# Mutating a helical minibinder against a Vgr OB-fold protein

The target was a Gp5/type VI secretion system Vgr OB-fold domain-containing protein from Actinomycetes, possibly a single domain of it.

Target sequence: MVNVRDDVGRPLFHGRYRGTVESVEDLDDTGRLLVRVPDVLGDDPCLWASPANPVAGHYAVPPKGTGVWVEFEAGDIERAVWSGAWRGSRDDVPAPVLAAPPGRKPIVVETPSHNRIVISDVPGEGLVLETGDGAKGPRIVLTRTEITLSTGGGASIRLSGKSVTVNGGALSVD

The starting design, a 79-residue minibinder: GLSKDELRRIARFMQVLAYLYLIIEGSKEKARELEELKKEMYKLLNSEKELSEKSKKRIKQILKIFAKYAKEYIEKAKK

Predicted starting complex, target first:
């Protein structure tokens, strides 16, 4: 939507636009995304957008197909900035959030293959490091009372109270 | 000739060609060259209300380079 121009006739794009990630293959690995921005570009080619990182040491680029927010520094189409993510449907929501009851949703950080950190206030759930296989795969779980390392296939180490239990009781140390 | 808006649109297609050289051809050198030429063209288009003859000549030169690389890319893609 181009109805603003500067004093030399350059079209300006103020505000925030929805973008979709087309490519993450940034030449310098600075976190640039090639993005489609239909409300600005129509059918024209994608543009590169630089990340608005939350802090200097942060690095987390989304995969192709992710919805991201796009802004333009001083409205300049050549100075695009991406930040955050928008979600178009439940398909874009991490599985642990969908499984959690309303009002007790966890904090989730995950990668495209669903390796994730899940932090829950639901009693008994605690902090979880897991893969995309969730409870069926390897996990590290920290609750208020226990620490558990498990493979999902039967091998486990559980620290509870004064006890260390291996494989559900095959070895116990108090 | 072409309006400044039409030229700005063409500059965006130069970025497409740069991307294709980078990802498909694997030529970082040509991709960077095209990116720098696009930046120069956009700067010229946005520095003056009416383009000077000097700026028009440089833009014409940039467009010739763009056309050359586009032609070379298309010829390689036919193989």
């Amino acid at each position: 939507m181009v109805n603003v121009r500067d004093d030399v006739g350059r079209p300006l794009f103020h505000g925030r636009y929805r973008g979709t990630v087309e490519s993450v293959e940034d030449l310098d690995d600075t976190g640039r995304l090639l993005v489609r921005v239909p409300d600005v570009l129509g059918d024209d080619p994608c543009l590169w957008a630089s990340p608005a990182n939350p802090v200097a040491g942060h690095y987390a680029v989304p995969p192709k197909g992710t919805g991201v927010w796009v802004e333009f520094e001083a409205g300049d189409i050549e100075r695009a900035v991406w930040s955050g993510a928008w979600r178009g449907s439940r398909d874009d929501v991490p599985a642990p959030v969908l499984a959690a009851p309303p009002g007790r949703k966890p904090i989730v950080v995950e990668t495209p293959s669903h390796n994730r950190i899940v932090i829950s206030d639901v009693p008994g759930e605690g902090l979880v490091l897991e893969t995309g296989d969730g409870a069926k795969g390897p996990r590290i779980v920290l609750t208020r009372t226990e620490i558990t390392l498990s493979t999902g296939g039967g091998a486990s180490i559980r620290l509870s109270g004064k006890s260390v239990t291996v494989n559900g009781g095959a070895l116990s140390v108090d | 000739g072409l309006s400044k808006d039409e030229l700005r649109r063409i500059a965006r297609f130069m970025q497409v060609l740069a991307y294709l050289y980078l990802i498909i051809e694997g030529s970082k050198e040509k991709a960077r060259e095209l990116e720098e030429l696009k930046k120069e063209m956009y700067k010229l288009l946005n520095s003056e209300k009416e383009l000077s003859e000097k700026s028009k000549k440089r833009i014409k030169q940039i467009l010739k380079i763009f056309a050359k690389y586009a032609k070379e890319y298309i010829e390689k893609a036919k193989k």

The site spanned strands and loops of the target, including a stretch from R5 to P11, an acidic loop around L27, a segment from D44 to W48, and a loop from D76 to E78. All structures and effects on binding here were a prediction model's informed guesses, not measurements. Each mutant was compared with its parent, the best design up to that point.

## V16→S and K49→R

Binder V16, in helix 1, rested on target P45, while the loop residue K49 lay against target V8. With both mutated, predicted binding held steady. S16 still met P45, and R49 formed a hydrogen bond to the backbone of target D7, perhaps offsetting the lost V8 contact. The starting design remained the parent.

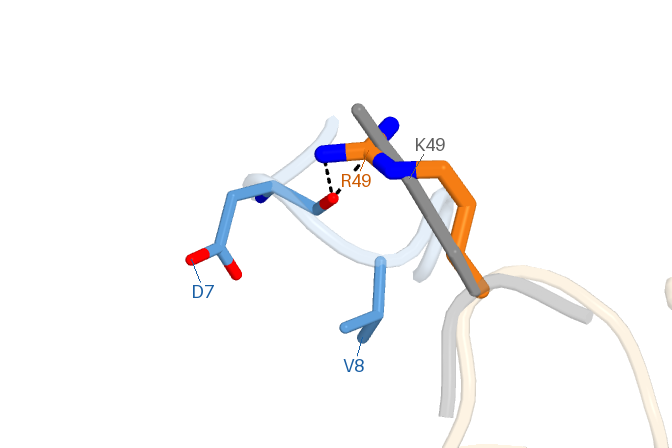
K49→R near target D7 and V8, with the old side chain gray, the new one orange and target residues blue. The close-ups each come from a single predicted structure, whose polar contacts are dashed; the description keeps to bonds found in a majority of the models.

## F13→L, I23→N and N46→W

In helix 1, F13 touched target P45 and I23 touched target E25. In helix 2, N46 met target R10. The model marked this as probably a neutral change, and it was not kept. W46 spread across target G9, R10 and P11, N23 stayed on E25, and L13 only grazed P45. A gain at one position may have cancelled a loss at another.

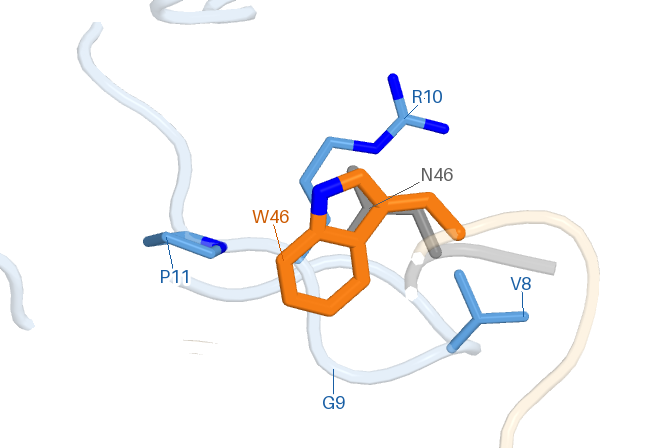
N46→W beside target V8, G9, R10 and P11.

## R12→D and N46→M

R12, in helix 1, lay on target L41 and formed a salt bridge with target D44, while binder N46 touched target R10. These mutations left a far weaker predicted binder, with no reliable placement on the target. An aspartate facing D44 would turn attraction into repulsion, a plausible cause, though the methionine may have contributed.

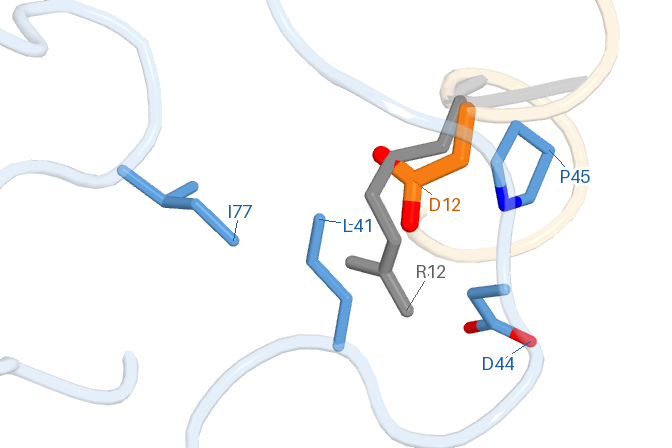
R12→D laid onto the parent's pose, near target L41, D44, P45 and I77.

## D5→E and N46→D

D5, early in helix 1, paired with target R5, and N46 sat against target R10. For this mutant, binding was expected to be far weaker than the parent's. The model settled on no clear complex, so contacts could not explain the drop. Placing acids near target arginines, however sensible on paper, was not enough.

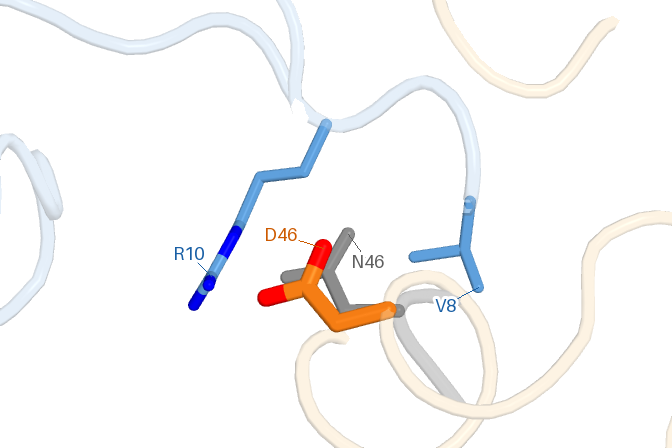
N46→D laid onto the parent's pose, near target V8 and R10.

## R8→Q, I23→K and K38→R

R8, in helix 1, rested on target P11, close to the like charge of target R5. Binder I23 touched target E25, and K38, in helix 2, paired with target E78. The mutant's predicted affinity trailed the parent's, and its binding geometry was uncertain. Any relief from charge repulsion was apparently outweighed, possibly by poorer packing at position 8 or 23.

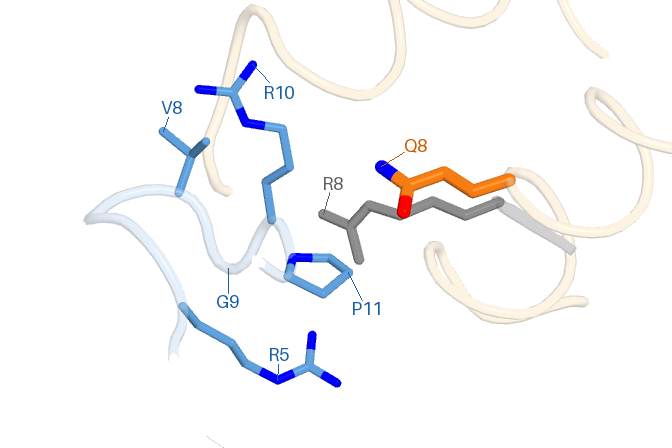
R8→Q beside target R5 and the stretch from V8 to P11.

## L22→F, I23→V and A70→I

In helix 1, L22 leaned on target L27 and I23 on target E25. A70, in helix 3, had no lasting contact with the target. Binding rose, according to the model, and this mutant became the parent.

F22 reached target D26 as well as L27, V23 kept the E25 contact, and I70 stayed off the interface. The broad aromatic ring probably covered more of the loop than leucine had, although the three mutations were not separated.

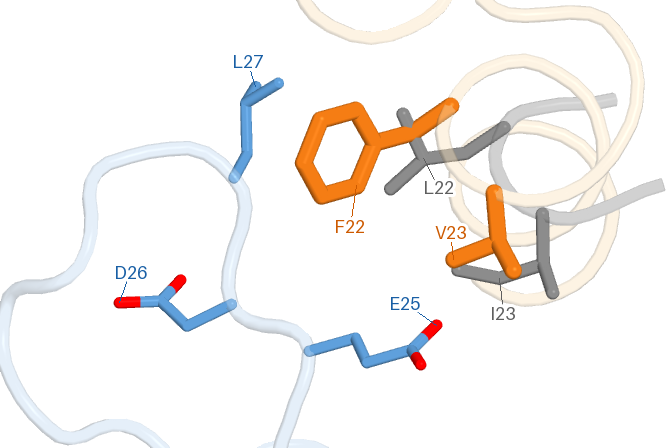
L22→F and I23→V against target E25, D26 and L27.

## A18→G, K38→H and N46→Y

A18, in helix 1, made no consistent target contact. Binder K38 formed a salt bridge with target E78, and N46 touched only target R10. The prediction was of a probably better binder, so all three mutations were carried forward.

Y46 lay across target G9, R10 and P11, H38 rested against E78, and G18 remained out of contact. Binder R12 gained target P45 and a salt bridge to E78. Binder R8 no longer sat near target R5, while Q15 and K49 loosened from target W48 and V8. Both the wider aromatic contact and the rearranged charges may have helped.

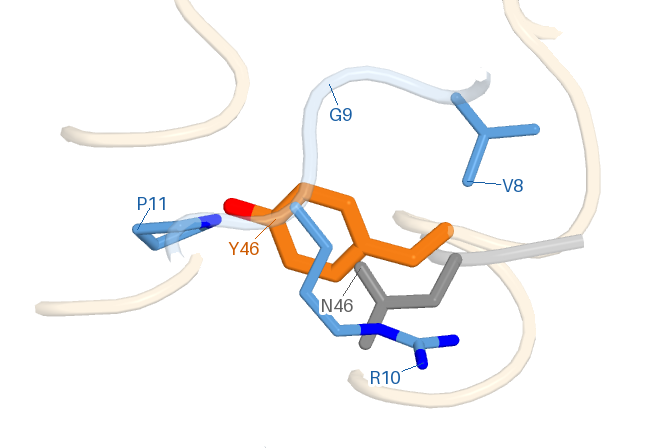
N46→Y beside target V8, G9, R10 and P11.

## R12→V, V16→F and R32→K

Binder R12 and V16 shared target P45, with R12 also bridging to target E78. Binder R32, in helix 2, touched target L27 and paired with D28. We would expect this mutant to bind more weakly than the parent.

K32 preserved both contacts, and F16 added target L34. V12 still reached P45 but had no charge to offer E78, making that lost salt bridge the likeliest cause.

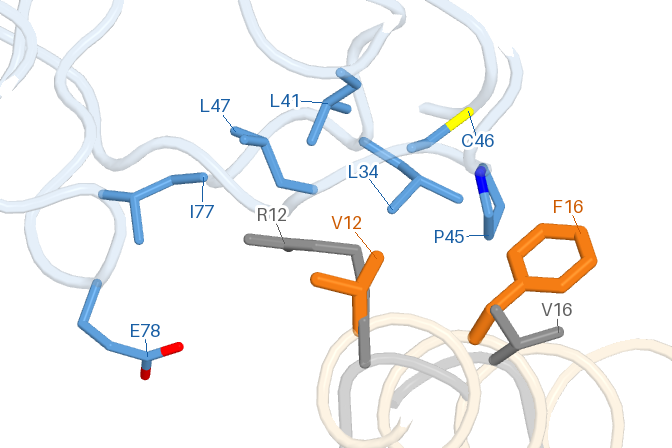
R12→V and V16→F among target residues including L34, P45 and E78.

## D5→E, F22→L and K49→P

Binder D5 paired with target R5, F22 covered target E25 through L27, and K49 only brushed target D7 and V8. Computed affinity fell short of the parent's. Although P49 settled on V8, the longer E5 lost the salt bridge and L22 reached only L27. Even substitutions that preserve charge or hydrophobicity change shape, and either loss could have mattered.

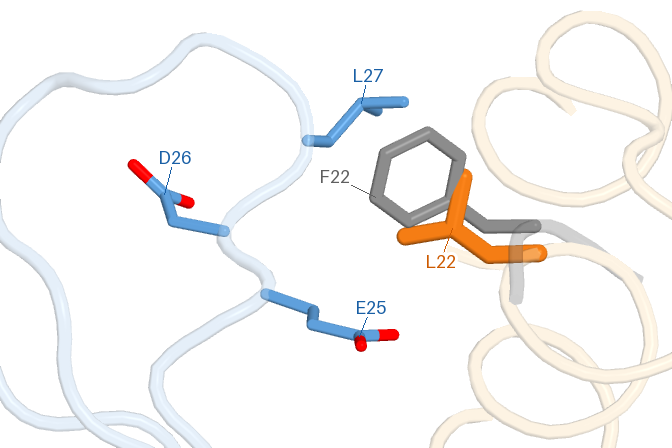
F22→L against target E25, D26 and L27.

## Y46→F and E48→I

Binder Y46 covered target G9, R10 and P11, and the loop residue E48 skimmed target V8. Modelled binding dropped sharply. F46 kept R10 and P11 but lost G9, while I48 remained marginal. The tyrosine hydroxyl may have mattered, or isoleucine may have suited the loop poorly, but the small contact change did not explain so large a fall.

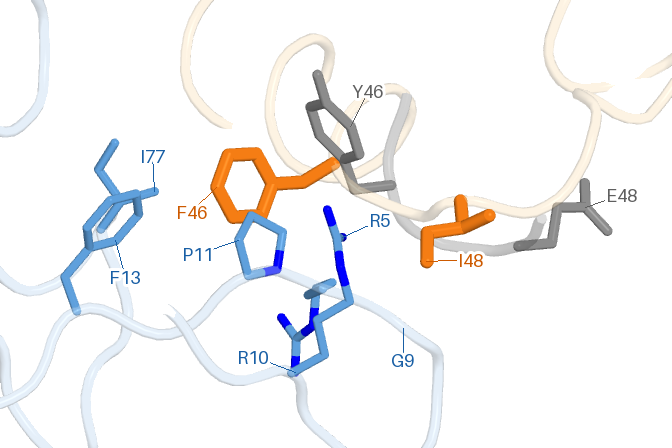
Y46→F and E48→I near target G9, R10 and P11, with the parent laid onto the mutant's pose.

## Q15→G, Y42→L and Y46→N

Q15, in helix 1, lightly touched target W48 and E78. Y42, in helix 2, nestled against target R10, I77 and E78 and hydrogen-bonded to D76, while Y46 covered target G9 through P11. The model pointed to a much worse binder.

L42 retained only E78, N46 only R10, and G15 scarcely met W48. Binder F22 and K28 also lost contacts with target D26 and L27, respectively. Removing two large rings probably cost much of the packing, and glycine may have destabilized helix 1.

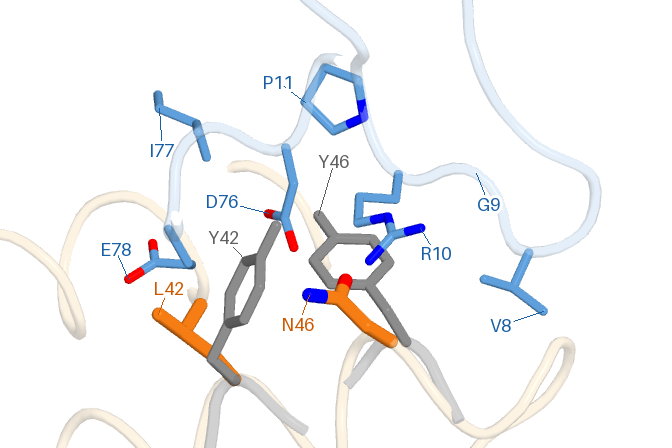
Y42→L and Y46→N beside target V8 to P11 and D76 to E78.

## K28→E, A31→K and Y42→L

K28 and A31, in helix 2, both touched target L27, and Y42 linked target R10 with the D76 loop. The mutations made the binder far weaker in prediction, leaving no trustworthy complex to inspect. Binder E28 may have been repelled by the acids around L27, K31 may have crowded that leucine, and L42 could not supply tyrosine's hydrogen bond.

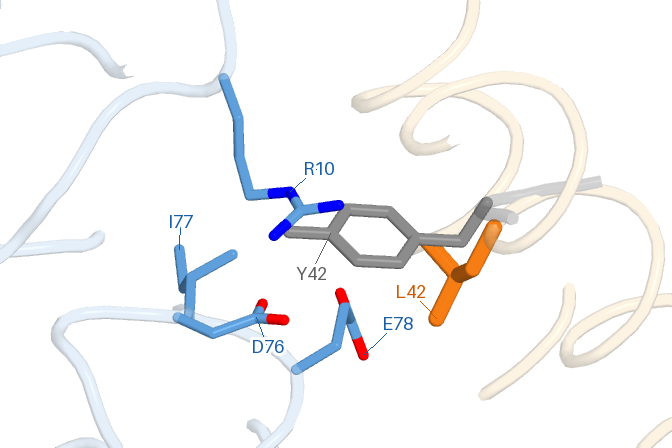
Y42→L laid onto the parent's pose, near target R10, D76, I77 and E78.

## K4→F, D5→Y and E48→L

K4, in helix 1, hydrogen-bonded to the backbone of target V8. Binder D5 paired with target R5, and E48 hardly reached V8. Expected binding was much weaker than the parent's, and the model could not place the mutant reliably. Replacing three charged side chains with bulky uncharged ones plausibly removed the polar anchors at this end of the interface.

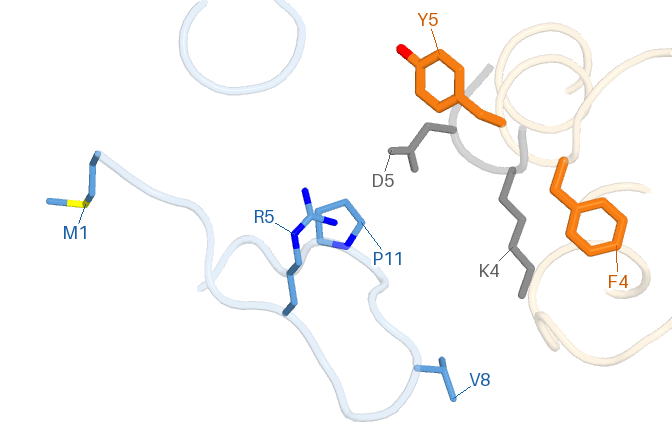
D5→Y and K4→F near target M1, R5, V8 and P11.

## F13→Y and L44→V

Binder F13 sat on target P45, while L44, in helix 2, had no regular target contact. The predicted affinity exceeded the parent's, and both mutations were kept.

Y13 stayed on P45 and V44 stayed off the target. Binder Y42 gained a hydrogen bond to target R10 but lost I77, and binder R12 left P45. A subtle repositioning may have helped, as the mutated residues' own contacts offered no explanation.

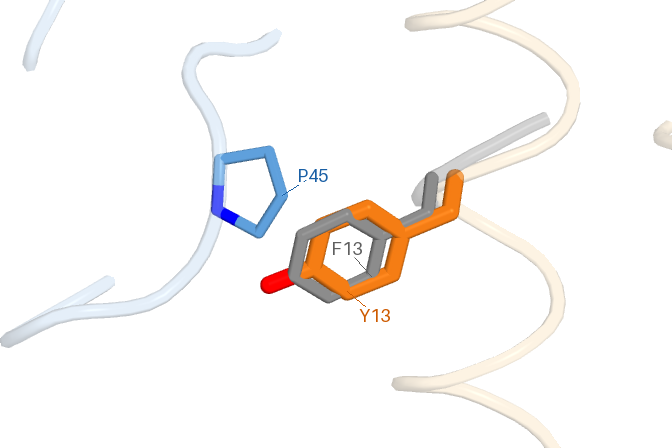
F13→Y against target P45.

## Q15→R, V23→A and E48→Q

Binder Q15 grazed target W48 and E78, V23 rested on target E25, and E48 brushed target V8. Binding fell steeply, per the model, and no dependable arrangement emerged. Alanine may have been too small to cover E25, or arginine too bulky at position 15, but the cause remained unresolved.

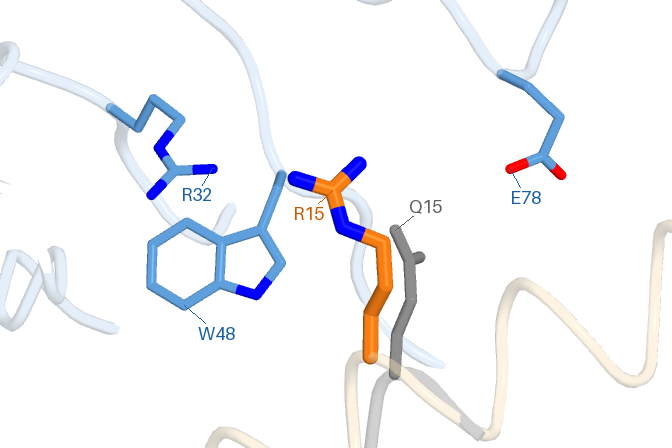
Q15→R near target R32, W48 and E78.

## V23→H, E35→W and Y46→W

Binder V23 touched target E25, E35 in helix 2 formed a salt bridge with target R32, and Y46 covered target V8 through P11. This was computed to be a far worse binder, with an uncertain position on the target. Tryptophan at 46 had earlier been tolerated in place of asparagine, which cast some suspicion on the lost salt bridge or the larger residue at 23, though losing tyrosine could also have hurt.

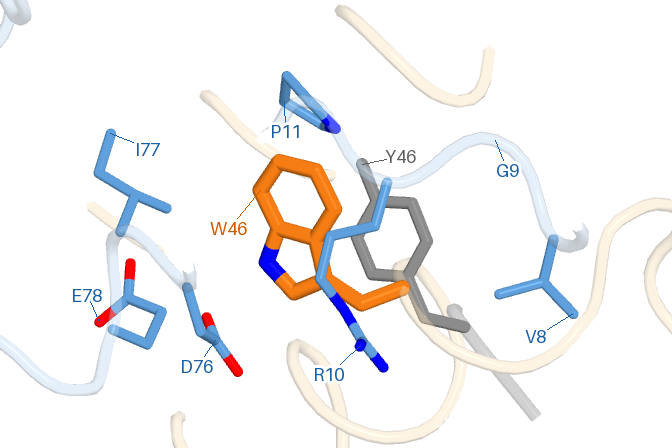
Y46→W laid onto the parent's pose, near target V8 to P11 and D76 to E78.

## The resulting design

The best design was the F13→Y and L44→V mutant, which also inherited A18→G, L22→F, I23→V, K38→H, N46→Y and A70→I. It was predicted to bind far better than the start, with a confidently modelled interface.

Final sequence: GLSKDELRRIARYMQVLGYLYFVIEGSKEKARELEELHKEMYKVLYSEKELSEKSKKRIKQILKIFAKYIKEYIEKAKK

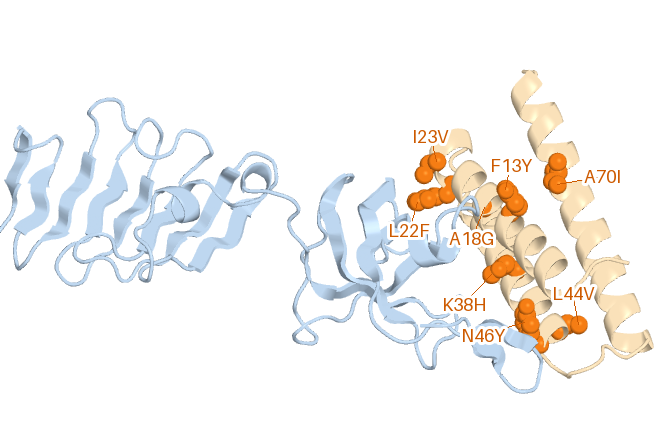
The final complex, with the target pale blue, the binder pale orange and side chains that differ from the start as orange spheres.

## What this target wants from a binder

The predictions favored aromatic rings spread over the site: binder Y46 across target V8 to P11, Y42 hydrogen-bonded to target R10 and D76, F22 over target E25 to L27, and Y13 on target P45. Binder Y19, never mutated, met target S23, L34 and W48. Smaller side chains filled in, with binder V16 on P45, V23 on E25 and A31 on L27.

The favored design also matched charges, pairing binder D5 with target R5, binder R12 with target E78, binder R32 with target D28, and binder E35 with target R32. Binder K4 held the backbone of target V8.

Because mutations always came in groups, each single-position lesson remained an inference. On the binder, the predictions argued against removing the positive charge at 12, shrinking the rings at 22 and 42, and replacing D5 or Y46, even with relatives as close as glutamate and phenylalanine.